# Fitting a nanobody to a strand and a helix on a Gordonia DUF2249 protein

How do you cover a greasy patch that has charges all around it? Hydrophobic side chains favor burial, while charged ones need water or a polar partner. The DUF2249 domain-containing protein from Gordonia poses this problem at a site formed by a strand, a helix and the loop between them.

The target sequence: MADIELDVREIPKPQRHPKIFGIFDDLSVGEALILVNDHDPIPLHGQFEDVRAGAYSWEYLVREPRDYRIRIGKTADVEPASPDAPAATHNPATAPESAQQLLGDN

The starting nanobody: QVQLQESGGGLVQAGGSLRLSCKASGITVSTNLMTWYRQAPGKERELVALILDNGPTGTVDSVKGRFTISRDNVQNTVYLEMNNLKPEDTAVYYCNAHDFKIGRKYWGQGTQVTVSS

Modelled complex:
Amino acid sequence: MADIELDVREIPKPQRHPKIFGIFDDLSVGEALILVNDHDPIPLHGQFEDVRAGAYSWEYLVREPRDYRIRIGKTADVEPASPDAPAATHNPATAPESAQQLLGDN
Amino acid sequence: QVQLQESGGGLVQAGGSLRLSCKASGITVSTNLMTWYRQAPGKERELVALILDNGPTGTVDSVKGRFTISRDNVQNTVYLEMNNLKPEDTAVYYCNAHDFKIGRKYWGQGTQVTVSS
């Protein structure tokens, strides 16, 4: 399965959580995001449990002072809830244009 | 109207290199998440590489060290530099733009990459 690595220290702090969730929501089940950070992202982990409970996995690949690498896997398609935005109108059975319209004709 | 146009695909021998381009109009590449996907015949489309609106990049393990995503904000174009190509890289490559502010995604028509052994 595809795991995509992202160094979140390159993302300004106010933007981190929305961008991480944006990427996570674009993943297919079985794919994962590997975060690279210099601190344990405890608040982010709490947000995943708040808004993606039952649909994600959280695994520390590296948990050392100033060196954290976390695999955040998508384990199920669930109602996407944004911490700050109304994303709850998403219906997996009528999935977004990208899921319904795999590009191969034009 | 939004358009993404991929180019730079073609036939190349294993070990060779290609650079794909995704020219955007109607959106700005520096305010969108820009992603390259690929789809081999009979397979599901898969993620290859992404670049965030503020610059950070990510690549999947299978192409890490071989593929590099980059962006030219003046040309409003995203690139995928592919080196050390292998037959398993054969696919149609698609450019995607995701505007997080409005939740819209846009797709290009794709460009064929064929890697012969």
């Amino acid at each position: 399965m595809a795991d995509i690595e992202l160094d979140v220290r390159e993302i300004p702090k106010p933007q981190r959580h929305p961008k991480i969730f944006g990427i996570f929501d674009d993943l297919s089940v079985g794919e994962a995001l590997i975060l690279v950070n210099d601190h344990d992202p405890i608040p982010l982990h709490g947000q995943f449990e708040d808004v993606r409970a039952g649909a994600y996995s959280w695994e520390y690949l590296v948990r050392e002072p100033r060196d954290y690498r976390i695999r955040i896997g998508k384990t199920a398609d669930v109602e996407p809830a944004s911490p700050d935005a109304p994303a709850a109108t998403h219906n997996p059975a009528t999935a977004p244009e990208s899921a319904q319209q795999l590009l191969g004709d034009n | 109207q939004v358009q993404l146009q991929e180019s730079g695909g073609g036939l190349v021998q294993a070990g060779g290199s290609l650079r794909l381009s995704c020219k955007a109009s109607g959106i700005t590449v520096s305010t969108n998440l820009m992603t390259w996907y690929r789809q081999a015949p009979g397979k599901e489309r898969e993620l290859v590489a992404l670049i965030l609106d503020n610059g950070p990049t990510g690549t999947v393990d299978s192409v890490k060290g071989r593929f590099t995503i980059s962006r030219d904000n003046v040309q409003n174009t995203v690139y995928l530099e592919m080196n050390n190509l292998k037959p398993e890289d054969t696919a149609v490559y698609y450019c995607n733009a995701h505007d997080f502010k409005i939740g819209r995604k846009y797709w290009g028509q794709g460009t064929q990459v064929t890697v012969s052994s």

Numbering runs sequentially along each chain, not by an antibody scheme. All structures and binding effects here are computed, not measured, and may be mistaken.

At the start, the binder's L47, L50, L52 and V60 cover a patch that includes target I4, L6, I11 and I23. Around it, binder D53, K64 and K105 form salt bridges with target K19, E5 and D26, respectively. Each step changes the parent sequence, meaning the best design so far, and is compared with it.

## Step 1: L33F and L50V

Binder L33, in CDR1, grazes target I23 and D26, while L50, in CDR2, rests against target I4 and I23. With the first enlarged and the second shortened, the design is predicted to bind much worse.

No reliable pose emerges. Phenylalanine may crowd the helix, or valine may fall short of the isoleucines, but the effects cannot be separated. Both leucines stay.

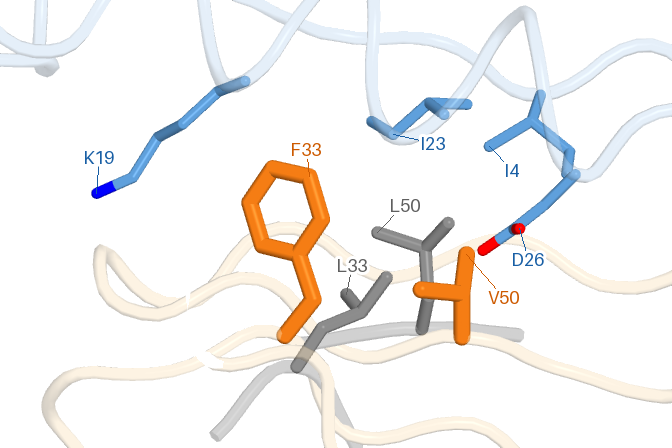
L33F and L50V near target I4, K19, I23 and D26, with old side chains in gray, new ones in orange and target residues in blue. These views use one predicted model apiece and draw its polar contacts as dashes; a bond that most other predictions lack is treated as absent in the text.

## Step 2: L52I and P56L

In the binder's CDR2, L52 nestles among target L6, I11, K19 and I23, and P56 leans on target E10. Predicted binding is far worse after these changes, and both are dropped.

The complex cannot be modelled with confidence. Isoleucine branches closer to the backbone than leucine and might fit this spot poorly, though the new leucine at 56 could also be responsible.

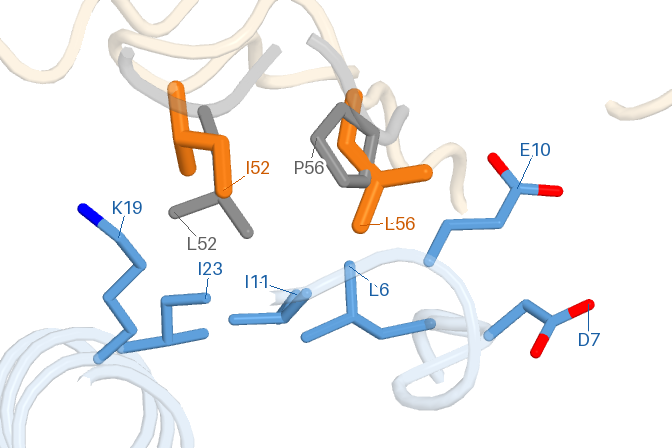
L52I and P56L beside target L6, E10, I11, K19 and I23.

## Step 3: D53Y and T59R

Binder D53 pairs with target K19, and T59, also in CDR2, lightly brushes target D3, I4 and E5. Tyrosine and arginine in their places give a variant expected to bind much worse.

Its placement is uncertain. Tyrosine cannot make the salt bridge, a plausible cost, but the bulky arginine may contribute. The parent sequence stands.

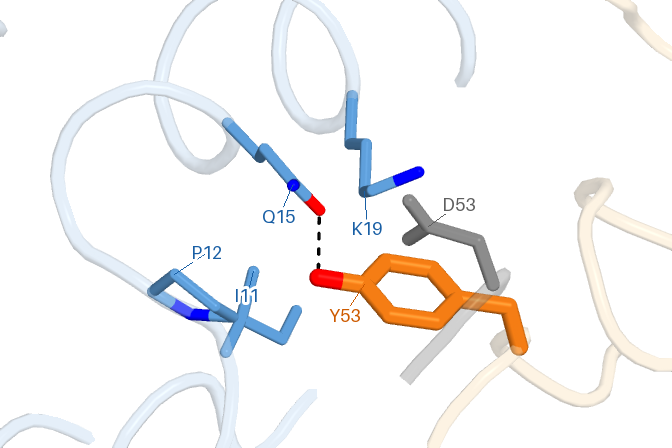
D53Y near target I11, P12, Q15 and K19.

## Step 4: K105H

K105, in the binder's CDR3, forms a salt bridge with D26 on the target helix. With histidine here, the nanobody is predicted to bind better, and K105H enters the parent sequence.

H105 hydrogen bonds to the same aspartate. Exposed salt bridges often contribute little because water competes for both charges, but the contacts alone do not explain the gain.

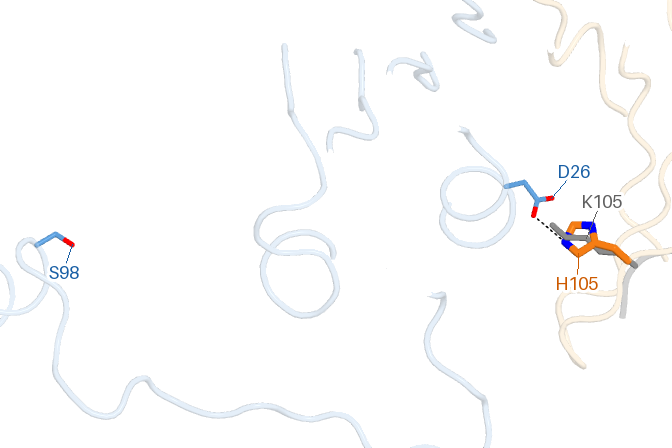
K105H with target D26 and S98.

## Step 5: L50A and F100A

Binder L50 touches target I4 and I23, and F100, in CDR3, lies against target K19 and G22. Trimming both to alanine makes computed binding much worse, so neither change is kept.

There is no dependable pose to inspect. The likely cost is lost hydrophobic contact, at either position or both.

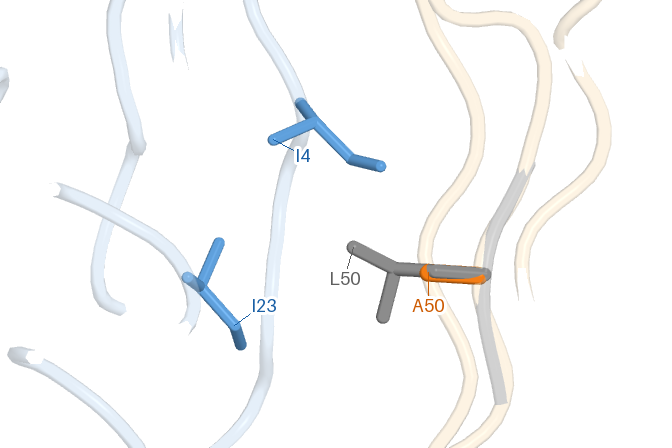
L50A, laid onto the parent's pose, with target I4 and I23.

## Step 6: N54I

In CDR2, binder N54 hydrogen bonds to target Q15 and rests on K19. The isoleucine variant is predicted to bind better and becomes the parent sequence.

I54 gives up the hydrogen bond and sits against target I11, Q15 and K19. Extending the hydrophobic cover over I11 and the carbon stems of those polar residues is probably worth more than a bond that water can replace.

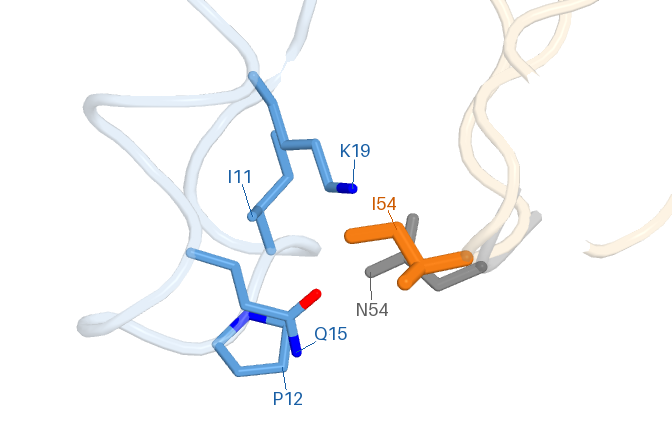
N54I among target I11, P12, Q15 and K19, with the old binder laid onto the new pose.

## Step 7: G58F

Binder G58, in CDR2, makes only glancing contact with I4 and E5 on the target strand. Phenylalanine here is modelled to bind far worse, and glycine stays.

No convincing pose is found. A large ring probably has no room where the two backbones approach each other.

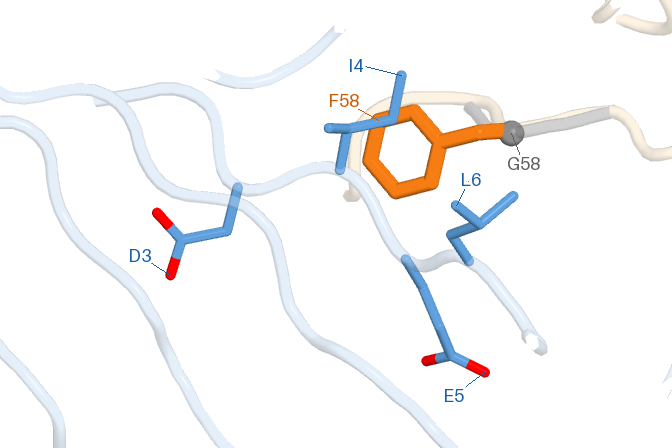
G58F, laid onto the parent's pose, beside target D3, I4, E5 and L6.

## Step 8: P56V and F100L

Binder P56 contacts target E10, while binder F100 covers target K19 and G22. Together, these changes lead to better predicted binding, and both are carried forward.

V56 reaches target I11 as well as E10, and L100 keeps only G22. Elsewhere, binder I54 loses touch with target Q15, and binder D61 comes near the like-charged target E5. Added cover on I11 may outweigh these costs, but neither change can be credited separately.

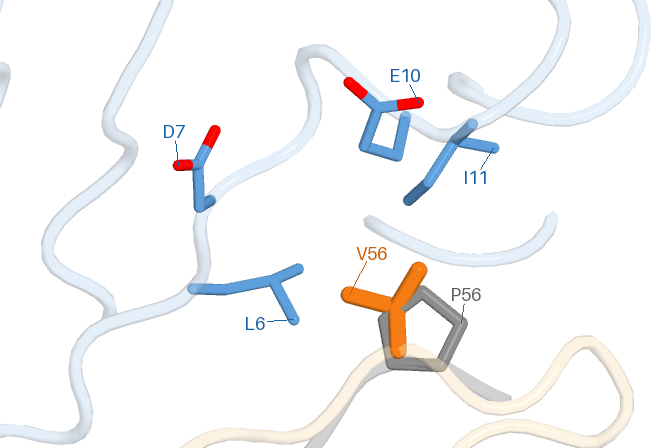
P56V beside target L6, D7, E10 and I11.

## Step 9: H98R

H98, in the binder's CDR3, both presses against target D26 and hydrogen bonds to it. With arginine, the design is predicted to bind worse, so histidine remains.

R98 forms a salt bridge with D26 and a hydrogen bond to the backbone of target G22. However, the nanobody shifts, and binder L47 loses a backbone hydrogen bond to target E31. Accommodating the longer side chain may cost more than its new bonds return.

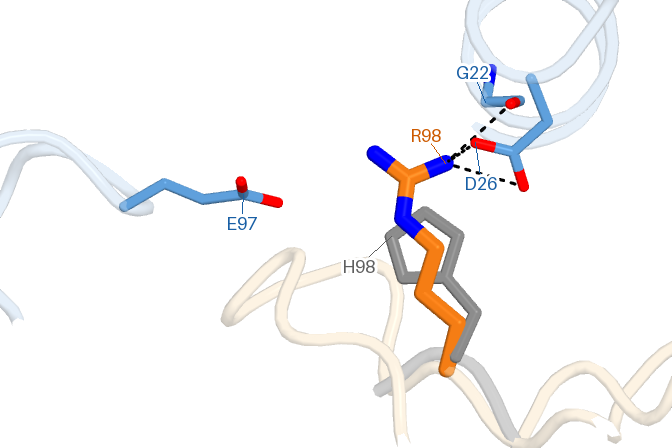
H98R near target G22, D26 and E97, with the old binder laid onto the new pose.

## Step 10: D53N and H105V

Binder D53 offsets the charge of target K19, and binder H105 hydrogen bonds to target D26. Replacing both leaves predicted binding much worse, and the pair is discarded.

The pose is unresolved. Asparagine lacks aspartate's charge and valine's side chain cannot hydrogen bond, so either lost interaction could be to blame.

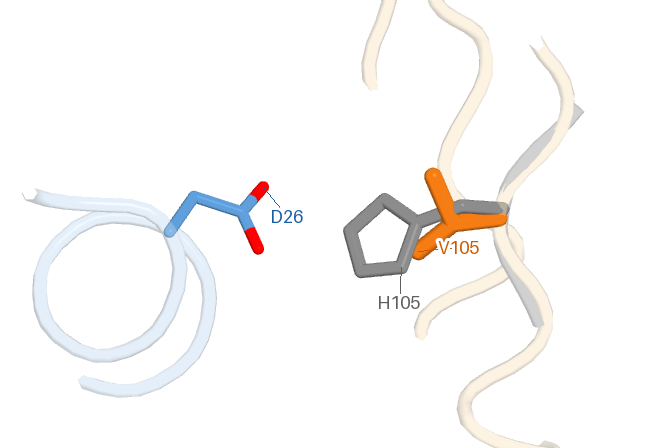
H105V, laid onto the parent's pose, next to target D26.

## Step 11: T57K and T59F

In CDR2, binder T57 skims target E5 and L6, and T59 by now shares a backbone hydrogen bond with E5. The variant is predicted to bind about as well as the parent sequence, which is retained.

K57 stays at the margin and F59 keeps the bond, which needs no particular side chain. Binder L47 loses contact with target I4. Binder D61 loses its backbone bond to target D3 but also escapes the like charge of E5, so the effects may cancel.

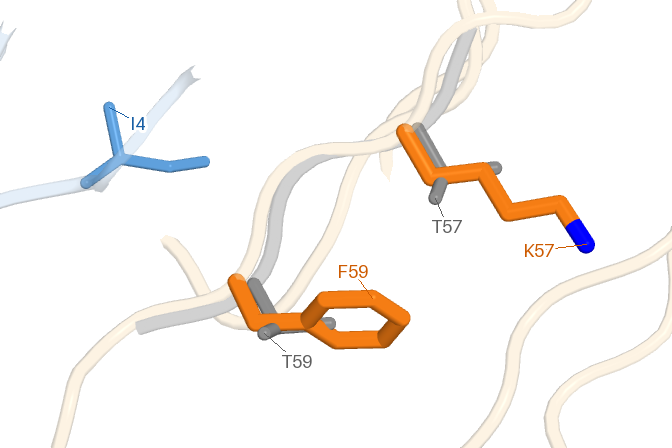
T57K and T59F with target I4, the old binder laid onto the new pose.

## Step 12: K101R

Binder K101, in CDR3, has no lasting contact with the target. Swapping it for arginine leaves predicted binding essentially unchanged.

R101 finds no steady partner either, which probably explains the indifference. Lysine stays.

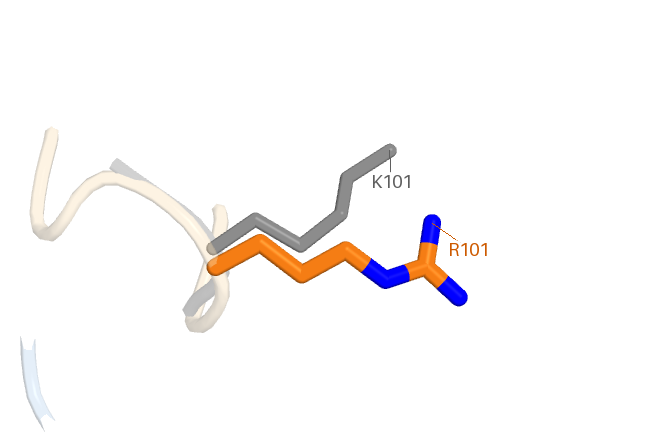
K101R, with the old binder laid onto the new pose and no target residue close enough to draw.

## Step 13: G58N

Binder G58, just within reach of target I4 and E5, now becomes asparagine. The prediction is for much worse binding, and the change is dropped.

N58 contacts both residues and hydrogen bonds to the E5 backbone, but the nanobody moves. Binder V56 leaves target I11, and binder T59 loses its bond to E5. In the framework, Y37 and R45 gain hydrogen bonds to target D26 and S28, while E46 approaches the like-charged target E31. The added bulk seems to lever the binder into a poorer fit.

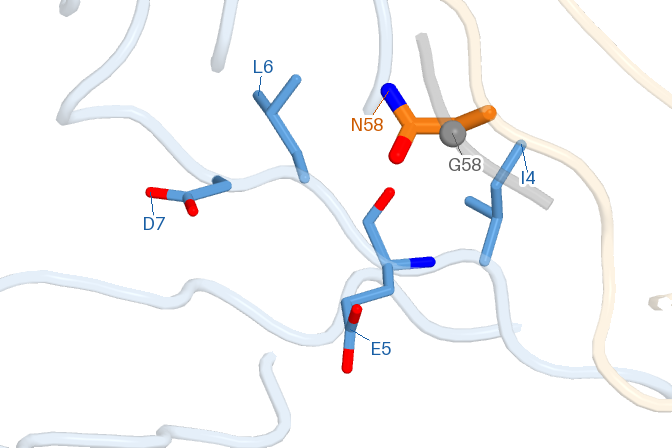
G58N against target I4, E5, L6 and D7.

## Step 14: H105R

Binder H105 hydrogen bonds to target D26. Arginine in its place is expected to bind about equally well, and the parent sequence keeps histidine.

R105 makes a salt bridge with D26, as the original lysine did. Histidine's earlier advantage is therefore unlikely to come simply from removing a charge. Side-chain geometry may matter more.

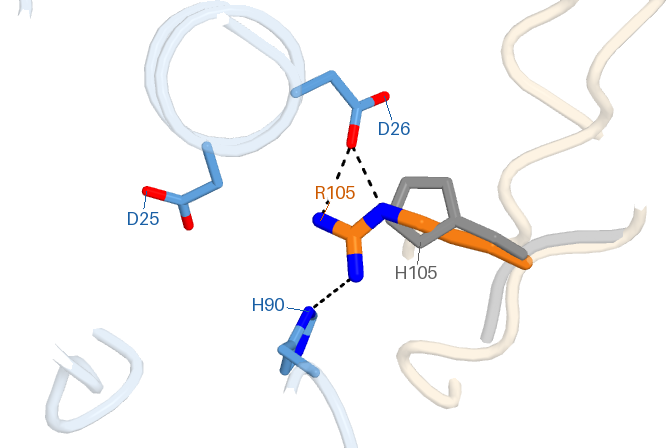
H105R near target D25, D26 and H90, with the old binder laid onto the new pose.

## Step 15: T59P

Binder T59 holds target E5 backbone to backbone. Proline makes no appreciable difference to predicted binding and is not adopted.

The bond survives, presumably through the carbonyl oxygen, since proline has no amide hydrogen to donate. P59 also rests against E5, while binder V60 loses contact with target D3, apparently an even trade.

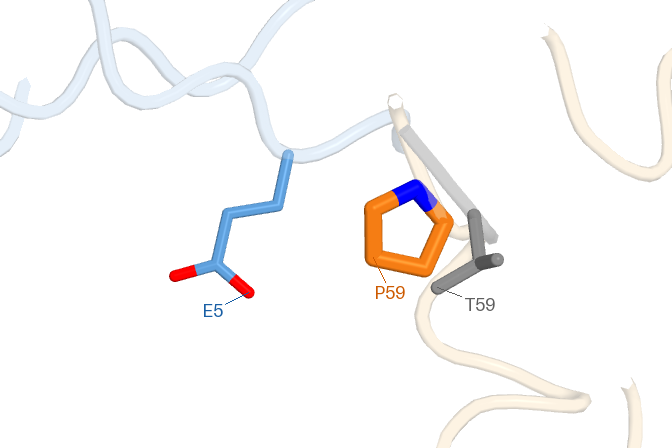
T59P beside target E5, with the old binder laid onto the new pose.

## Step 16: G58A and K101R

Binder G58 lies close by target I4 and E5, and binder K101 has no regular partner. With both changed, computed binding is about the same, so the parent sequence stands.

A58 touches I4, and R101 remains free. Binder T59 loses its backbone bond to E5, suggesting that this loss alone does not explain the G58N result. There seems to be room for a methyl group but little more.

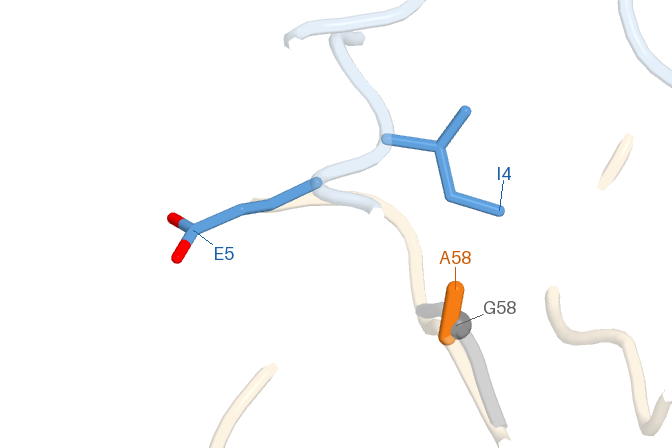
G58A beside target I4 and E5, with the old binder laid onto the new pose.

## The design with N54I, P56V, F100L and K105H

The best design overall: QVQLQESGGGLVQAGGSLRLSCKASGITVSTNLMTWYRQAPGKERELVALILDIGVTGTVDSVKGRFTISRDNVQNTVYLEMNNLKPEDTAVYYCNAHDLKIGRHYWGQGTQVTVSS

It is predicted to bind much better than the starting nanobody, and its interface is modelled with confidence.

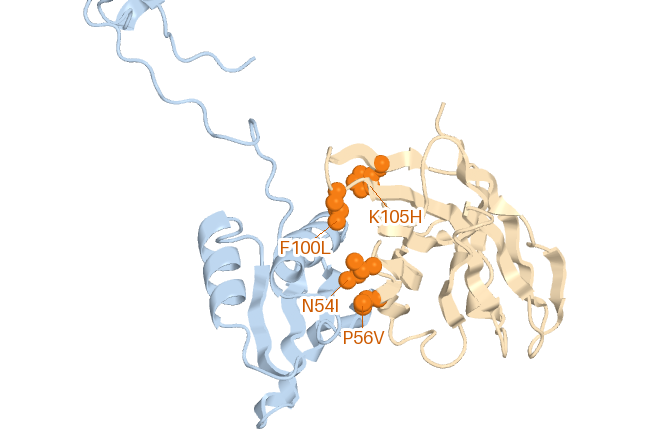
The whole final complex, with the target in pale blue, the binder in pale orange and side chains that differ from the start as orange spheres.

## What this target wants from a binder

The predictions favor a close-fitting aliphatic cover over target I4, I11 and I23. Binder L33, L47, L50, L52 and V60 supply it, and I54 and V56 extend it around I11. Every variant that alters L50 or L52 fares much worse, though always alongside another change.

Around that patch, they favor polar partners for the target's charges: an acid at binder 53 for K19, histidine at 98 for D26, and histidine or arginine at 105 for the same aspartate. Binder K64 also pairs with target E5, though it is never varied.

Along the target strand, binder 59 and 61 bond through their backbones. The changes at binder 57, 59 and 101 bring no predicted gain, and 58 is best kept to glycine or alanine. The predictions argue against shrinking the hydrophobic cover, removing the polar partners, or adding bulk at 58 or 98, where a new hydrogen bond can come at the price of displacing the whole binder.